# A nanobody against a LexA DNA-binding domain protein

The target is a LexA DNA-binding domain-containing protein from Natronincola, possibly just one domain of it. The site brings together its N-terminal segment, a hydrophobic patch in mid-sequence and its C-terminal helix.

Target sequence: MGNGKLSILRAIEKYIRENGFNPTVGEVCRSLSIYSPNKVHSYLNQLEVLGIIEKQEIFQRGAMKITDKGREVIRAYEIIG

Starting nanobody: QVQLQESGGGVVGPGGSLRLACAFSGRTSSITAAAWFRQTPGEERDFVAAILVLLGSISYGDFVEGRFTITRDNAKNTVNLQMNFLKPEDTADYYCAAVMFDRLLRATLYWGQGTQVTVSS

Co-folded model of the target and the binder:
Amino acid sequence: MGNGKLSILRAIEKYIRENGFNPTVGEVCRSLSIYSPNKVHSYLNQLEVLGIIEKQEIFQRGAMKITDKGREVIRAYEIIG
Amino acid sequence: QVQLQESGGGVVGPGGSLRLACAFSGRTSSITAAAWFRQTPGEERDFVAAILVLLGSISYGDFVEGRFTITRDNAKNTVNLQMNFLKPEDTADYYCAAVMFDRLLRATLYWGQGTQVTVSS
């Protein structure tokens, strides 16, 4: 079951909803303590390659933005599952 | 637009197995998620299983209890539901569904016509 990528994507979305801004990699790692940092980085890289997230730099803060395709994936999950 | 056609339904005894297939045609490259639902007369459709196309993530309704497996065959443009250890309460019309989005992130849900599964003692 491919839950790791979905779990990370949902964690990013939850962070944005709760805080009003995009999280850094470090903030995602801290929110998902059940995964090792290497595992989180691997899933984030996979999500970026798929075009689901992208890197965003605002005021030298390296954050991760959910793309339109990523929002489609989240919306599809919410509609179906 | 996309069209969905279910097949594989039928009558089986308790503990038996069936394999349902949902064939997609049309603009299948835009499908974001595919799913199976089921419905008995007078009730709302119950979620059975789903697959998120890009991530490959799979989810099941609680009542499935490990008995069903959803798979996707990209070459055949199908999404299949292997149903094992069937119980009388699994009797229902089974529908496949697909989710597509337009450029404004508006979702459209497409449904097949359904295939009847009957589990009789």

Residues are numbered sequentially along each chain, not by an antibody scheme. All structures and binding outcomes here are computed, not measured.

At the outset, the nanobody's CDR2 lies against target L6, I52 and V73. CDR1 and CDR3 follow the target's helix from D68 to I80, where the framework joins them. Each step is compared with the baseline, the best design so far.

## CDR1 and the hydrophobic face of CDR2

The first step swaps A to W at position 33 in CDR1 and L to K at position 54 in CDR2, and the variant is predicted to bind far worse. Originally A33 only grazes target A76 and I80, while L54 rests on target I52 and K69. The variant cannot be placed reliably. Tryptophan may be too large, or lysine repelled by K69, but the two effects cannot be separated.

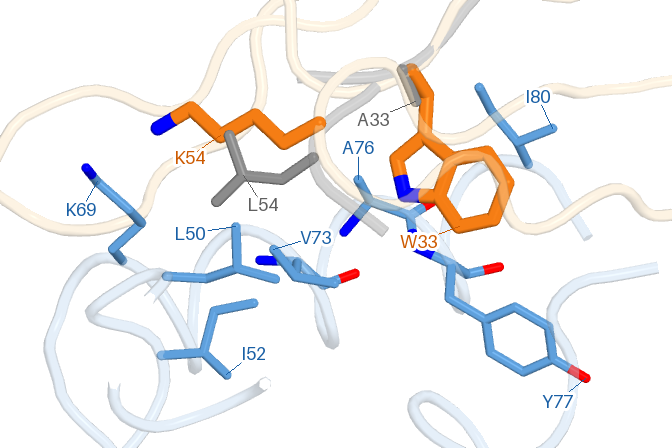
A to W at position 33 and L to K at position 54, laid onto the earlier pose near target I52, K69, A76 and I80, with old side chains gray, new ones orange and target residues blue. Throughout, dashed lines are the polar contacts of just the one model drawn; a bond that most other predictions lack is treated as absent in the text.

Swapping L to P at position 54 alone is predicted to diminish binding greatly. Again no dependable pose emerges. The leucine's hold on target I52 and K69 may matter in this loop, though there are no new contacts to test that idea.

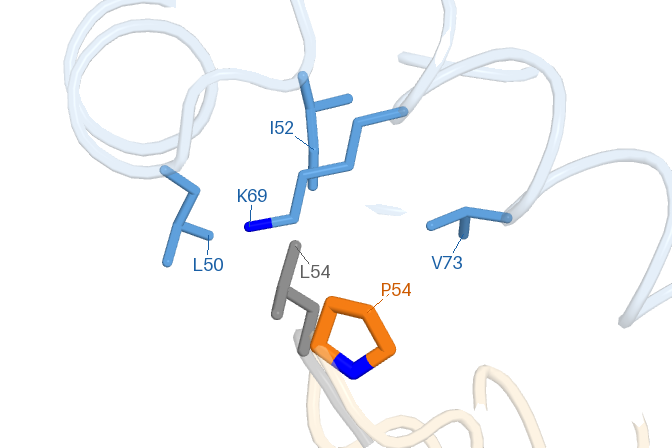
L to P at position 54, beside target L50, I52, K69 and V73.

Next come L to F at position 52 and L to I at position 55, both in CDR2. The pair is predicted to boost binding and becomes the baseline. F52 meets the same target L6, A76 and Y77 with a broader, aromatic surface. I55 stays on target L6, I52 and V73, and its backbone now hydrogen-bonds to K5. Nanobody F37 and L109 reach target I80 and I79, while L54 leaves I52 and K69. The loop seems to fit better, though neither swap can claim the credit alone.

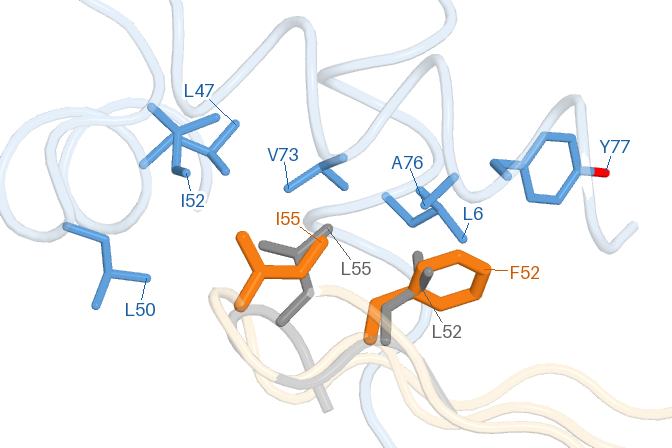
L to F at position 52 and L to I at position 55, among target L6, I52, V73, A76 and Y77.

## The target's N-terminus and the ends of its last helix

With S to F at position 59 in CDR2, predicted binding is essentially unchanged. Serine only brushes target N3, whereas the ring covers N3, L6 and Y77. However, nanobody F52 loses L6 and F37 loses I80, so the gain may be offset. The baseline stays.

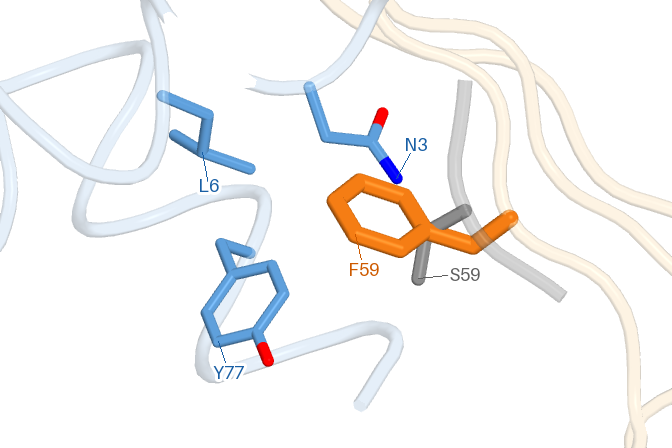
S to F at position 59, near target N3, L6 and Y77.

The following step combines S to D at position 57 in CDR2 with A to P at position 107 in CDR3. It is predicted to bind better, and both swaps are carried forward. S57 touches target L6 and hydrogen-bonds to the backbone of G2. D57 instead bonds to the backbone of K5 and L6 and forms a salt bridge with K5. A carboxylate suits the start of a helix, where backbone NH groups lack partners. P107 also settles against target R75 and I79, which alanine scarcely reaches, so either swap may contribute.

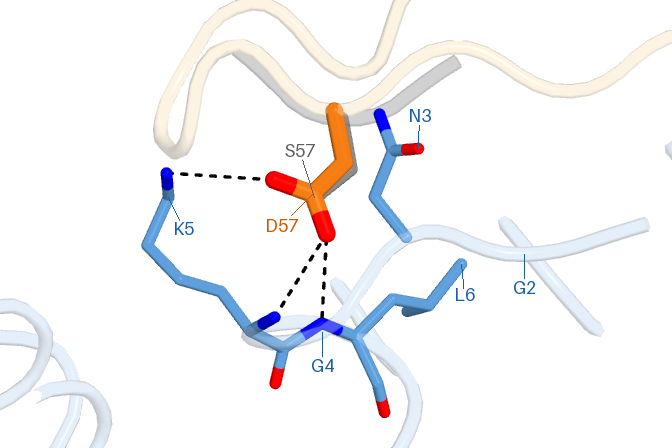
S to D at position 57, with target G2 through L6.

Changing L to F at position 105 in CDR3 leaves predicted binding about level and is not kept. Both side chains lie against target D68 and E72, acidic residues that probably offer little to a larger hydrophobe.

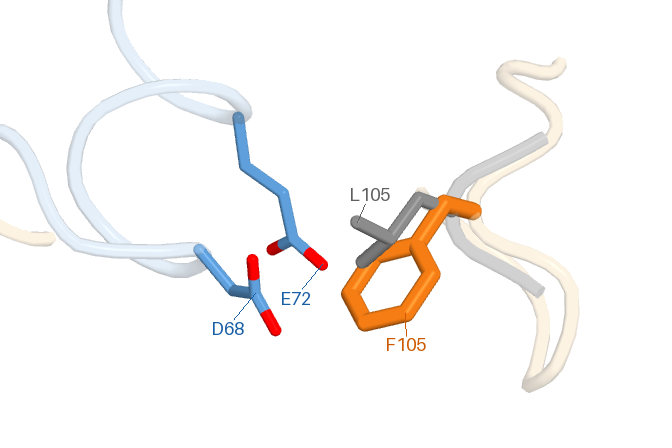
L to F at position 105, beside target D68 and E72.

Pairing S to W at position 59 with L to R at position 105 is likewise predicted to make little difference. W59 reaches target N3 and L6, where serine has no lasting contact, and R105 forms salt bridges with D68 and E72. Exposed salt bridges often gain little over contact with water, and nanobody T32 and I55 lose their packing against target E72 and K5. Neither swap is retained.

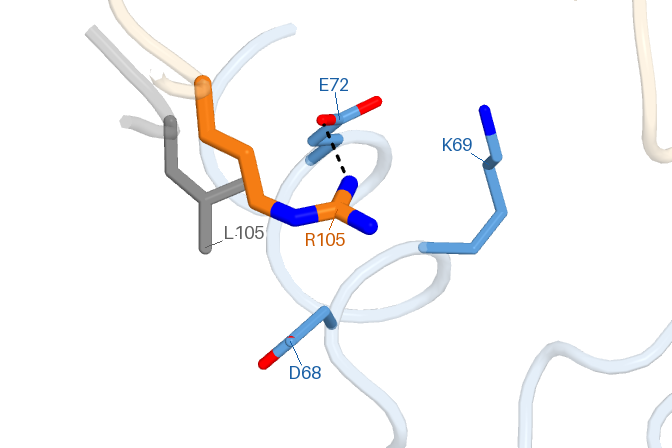
L to R at position 105, facing target D68, K69 and E72.

A variant with D to Y at position 57 and V to T at position 99 in CDR3 is predicted to bind much worse. Y57 spreads over target G2, N3, L6 and Y77 but gives up the backbone hydrogen bonds and salt bridge. T99 brings a hydroxyl to target A76 and I80 and loses I79. Either mismatch could be responsible.

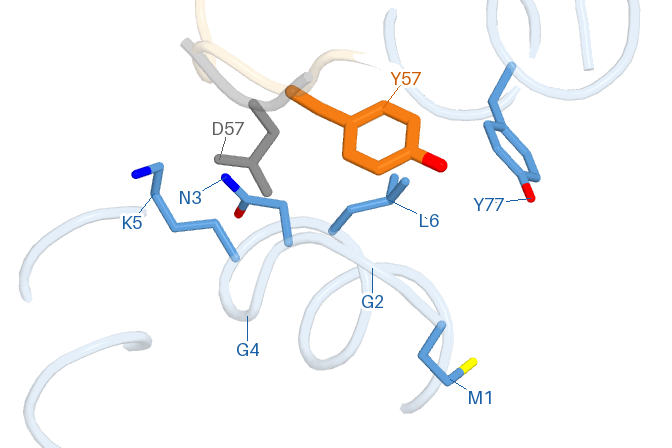
D to Y at position 57, near target G2 through L6 and Y77.

Together, S to Y at position 59 and L to P at position 105 are predicted to diminish binding. Y59 finds new contacts with target M1, G2 and L6, but P105 abandons D68 and E72 and only skims R75. Since other aromatics at 59 are tolerated, proline is the likelier cause, although it is not tested alone.

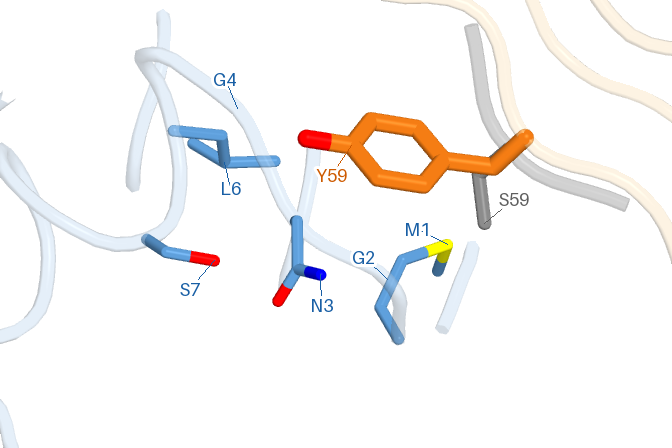
S to Y at position 59, beside target M1, G2 and L6.

## CDR1 and the target's two terminal regions

The swap A to V at position 35 in CDR1 has no clear effect on predicted binding and is set aside. Valine touches target I80 just as alanine does. Nanobody F52 gains I80 while F37 and V99 lose it, suggesting that extra bulk merely redistributes the packing.

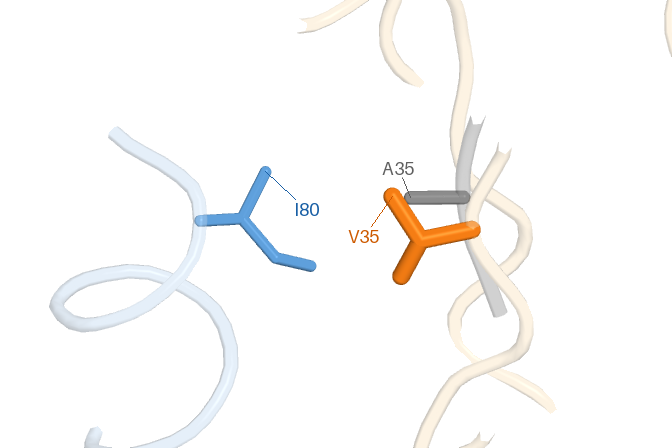
A to V at position 35, against target I80.

Taking T to Y at position 32 in CDR1 along with D to Q at position 57 is predicted to diminish binding sharply. Y32 loses threonine's hydrogen bond to target E72 and its contact with V73. Neutral Q57 still bonds to the target backbone, at N3 and L6, but cannot form the K5 salt bridge. Both losses are plausible causes.

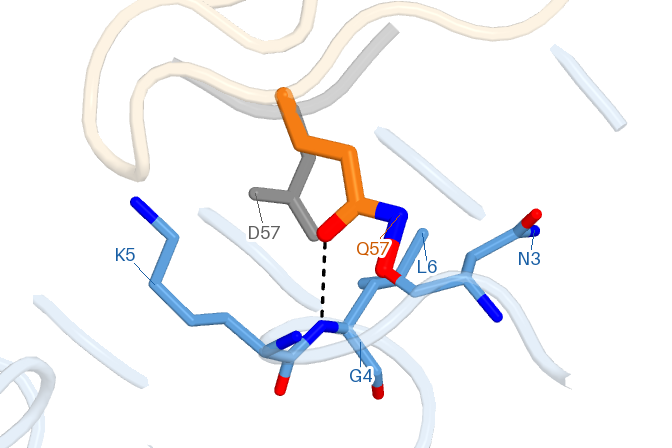
D to Q at position 57, with target N3, G4, K5 and L6.

## CDR2 across the site

Now L to P at position 54 is tried on the current baseline. The variant is predicted to bind better and is carried forward. Leucine here touches only target V73, while proline meets both K69 and V73. The same swap fares very badly in the starting design, which lacks F52, I55, D57 and P107. Perhaps proline's rigid backbone suits only the remodelled loop; in any case, a swap's value depends on its surroundings.

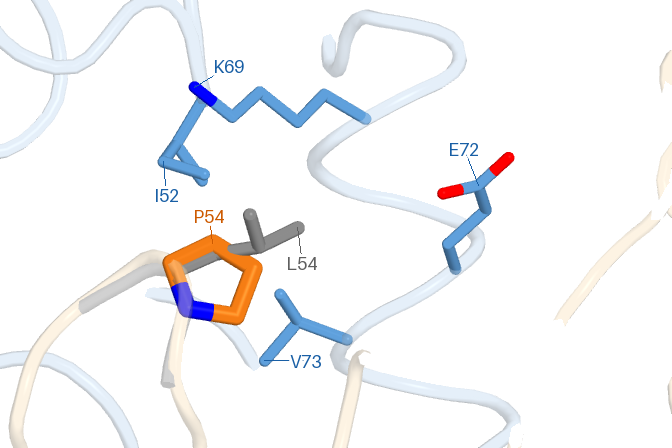
L to P at position 54, near target I52, K69, E72 and V73.

Two CDR2 swaps, A to L at position 50 and I to T at position 58, give much the same predicted binding and are not adopted. L50, like the nanobody's original alanine, hardly reaches target I80. Position 58 trades a backbone hydrogen bond with target G2 for one with N3, so its side chain may matter little.

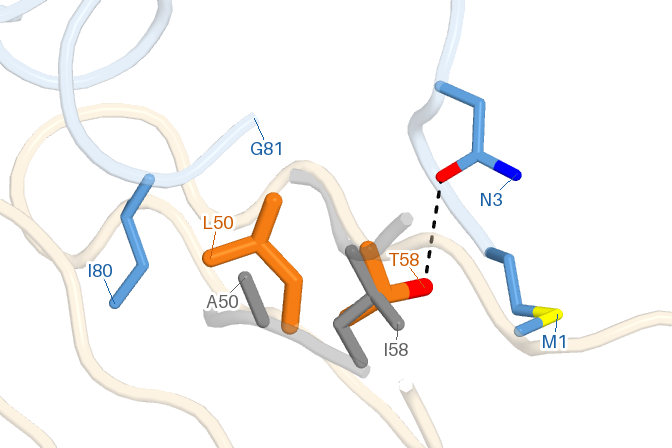
A to L at position 50 and I to T at position 58, with target M1, N3, I80 and G81.

Reverting P to L at position 54 and D to S at position 57 yields a design predicted to bind worse. L54 loses target K69. S57 keeps only a contact with target L6, without the salt bridge or the bonds to the backbone of G4, K5 and L6. This agrees with the earlier gains but does not isolate aspartate's share.

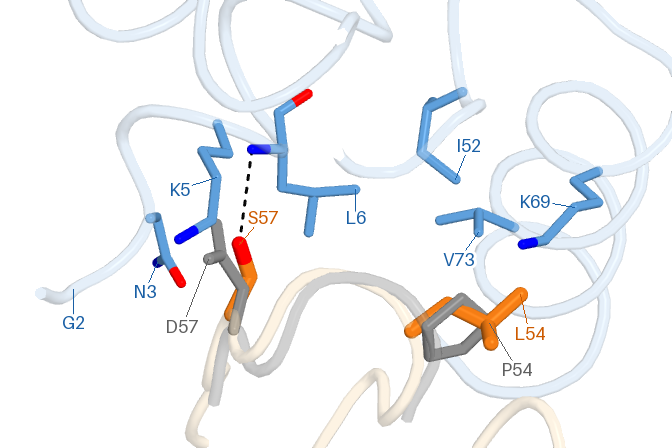
P to L at position 54 and D to S at position 57, near target K5, L6, K69 and V73.

With F to K at position 52 and L to E at position 105, the nanobody is predicted to bind far worse. No trustworthy pose is found. Lysine would put a charge among target L6, A76 and Y77, and glutamate would face the like charges of D68 and E72. Either could disrupt the complex.

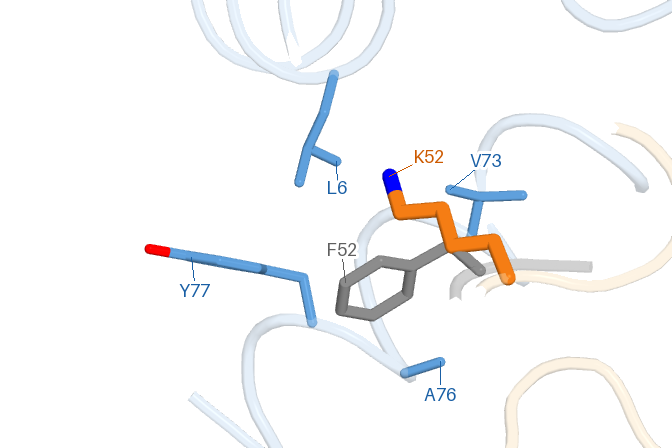
F to K at position 52, laid onto the earlier pose among target L6, V73, A76 and Y77.

On its own, I to F at position 55 is predicted to diminish binding severely. The ring keeps target K5, L6, I52 and V73 and adds L47, but the backbone hydrogen bond to K5 disappears. It may be too bulky to let the loop seat properly, despite the added contact.

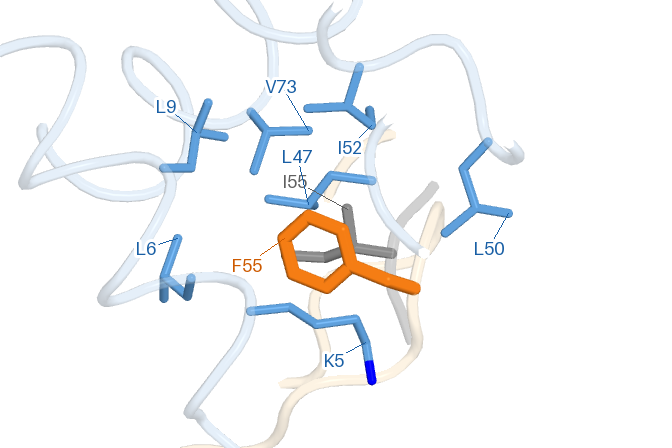
I to F at position 55, among target K5, L6, L47, I52 and V73.

The combination of F to M at position 52 and P to Y at position 54 is predicted to bind worse. M52 retains target Y77 but loses L6 and A76. Y54 keeps target K69 and V73 and adds a hydrogen bond to E72, while nanobody D57 loses its bond to G4. The new bond seemingly cannot make up for thinner packing or a looser loop.

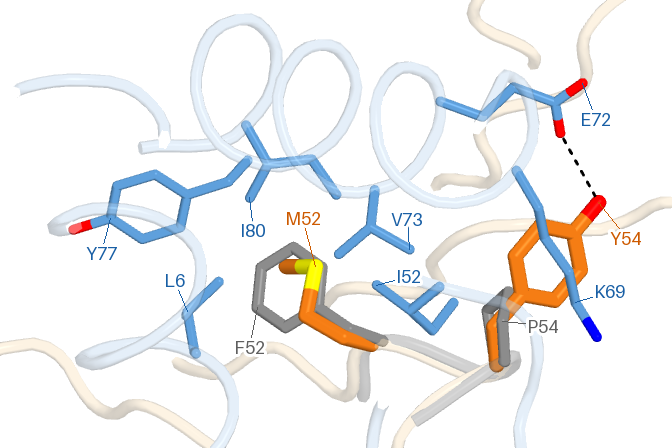
F to M at position 52 and P to Y at position 54, with target L6, K69, E72, V73 and Y77.

## The whole interface

The best design carries F52, P54, I55, D57 and P107. It is predicted to bind far better than the starting nanobody, and its interface is modelled with confidence.

Final nanobody: QVQLQESGGGVVGPGGSLRLACAFSGRTSSITAAAWFRQTPGEERDFVAAIFVPIGDISYGDFVEGRFTITRDNAKNTVNLQMNFLKPEDTADYYCAAVMFDRLLRPTLYWGQGTQVTVSS

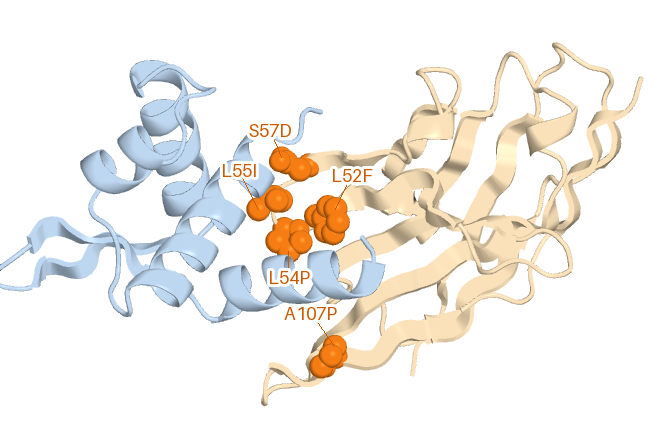
The final complex, with the target pale blue, the nanobody pale orange and side chains that differ from the start as orange spheres.

The predictions favor a closely fitted CDR2: phenylalanine at 52 against target L6, A76 and Y77, isoleucine at 55 against L6, I52 and V73, and aspartate at 57 to cap the first helix and pair with K5. Proline at 54 is favored only with the other retained swaps in place. Along the target's last helix, the modelled interface keeps nanobody T32 by E72 and V73, with hydrophobic A35, F37, F47, V99, P107 and L109 around I79 and I80.

Aromatics at 59, and phenylalanine or arginine at 105, bring no predicted gain. The predictions argue most directly against phenylalanine at 55. From combined swaps, they also caution against replacing D57, putting charge at 52, adding bulk at 32 or 33, making 99 polar, and placing proline or an acid at 105.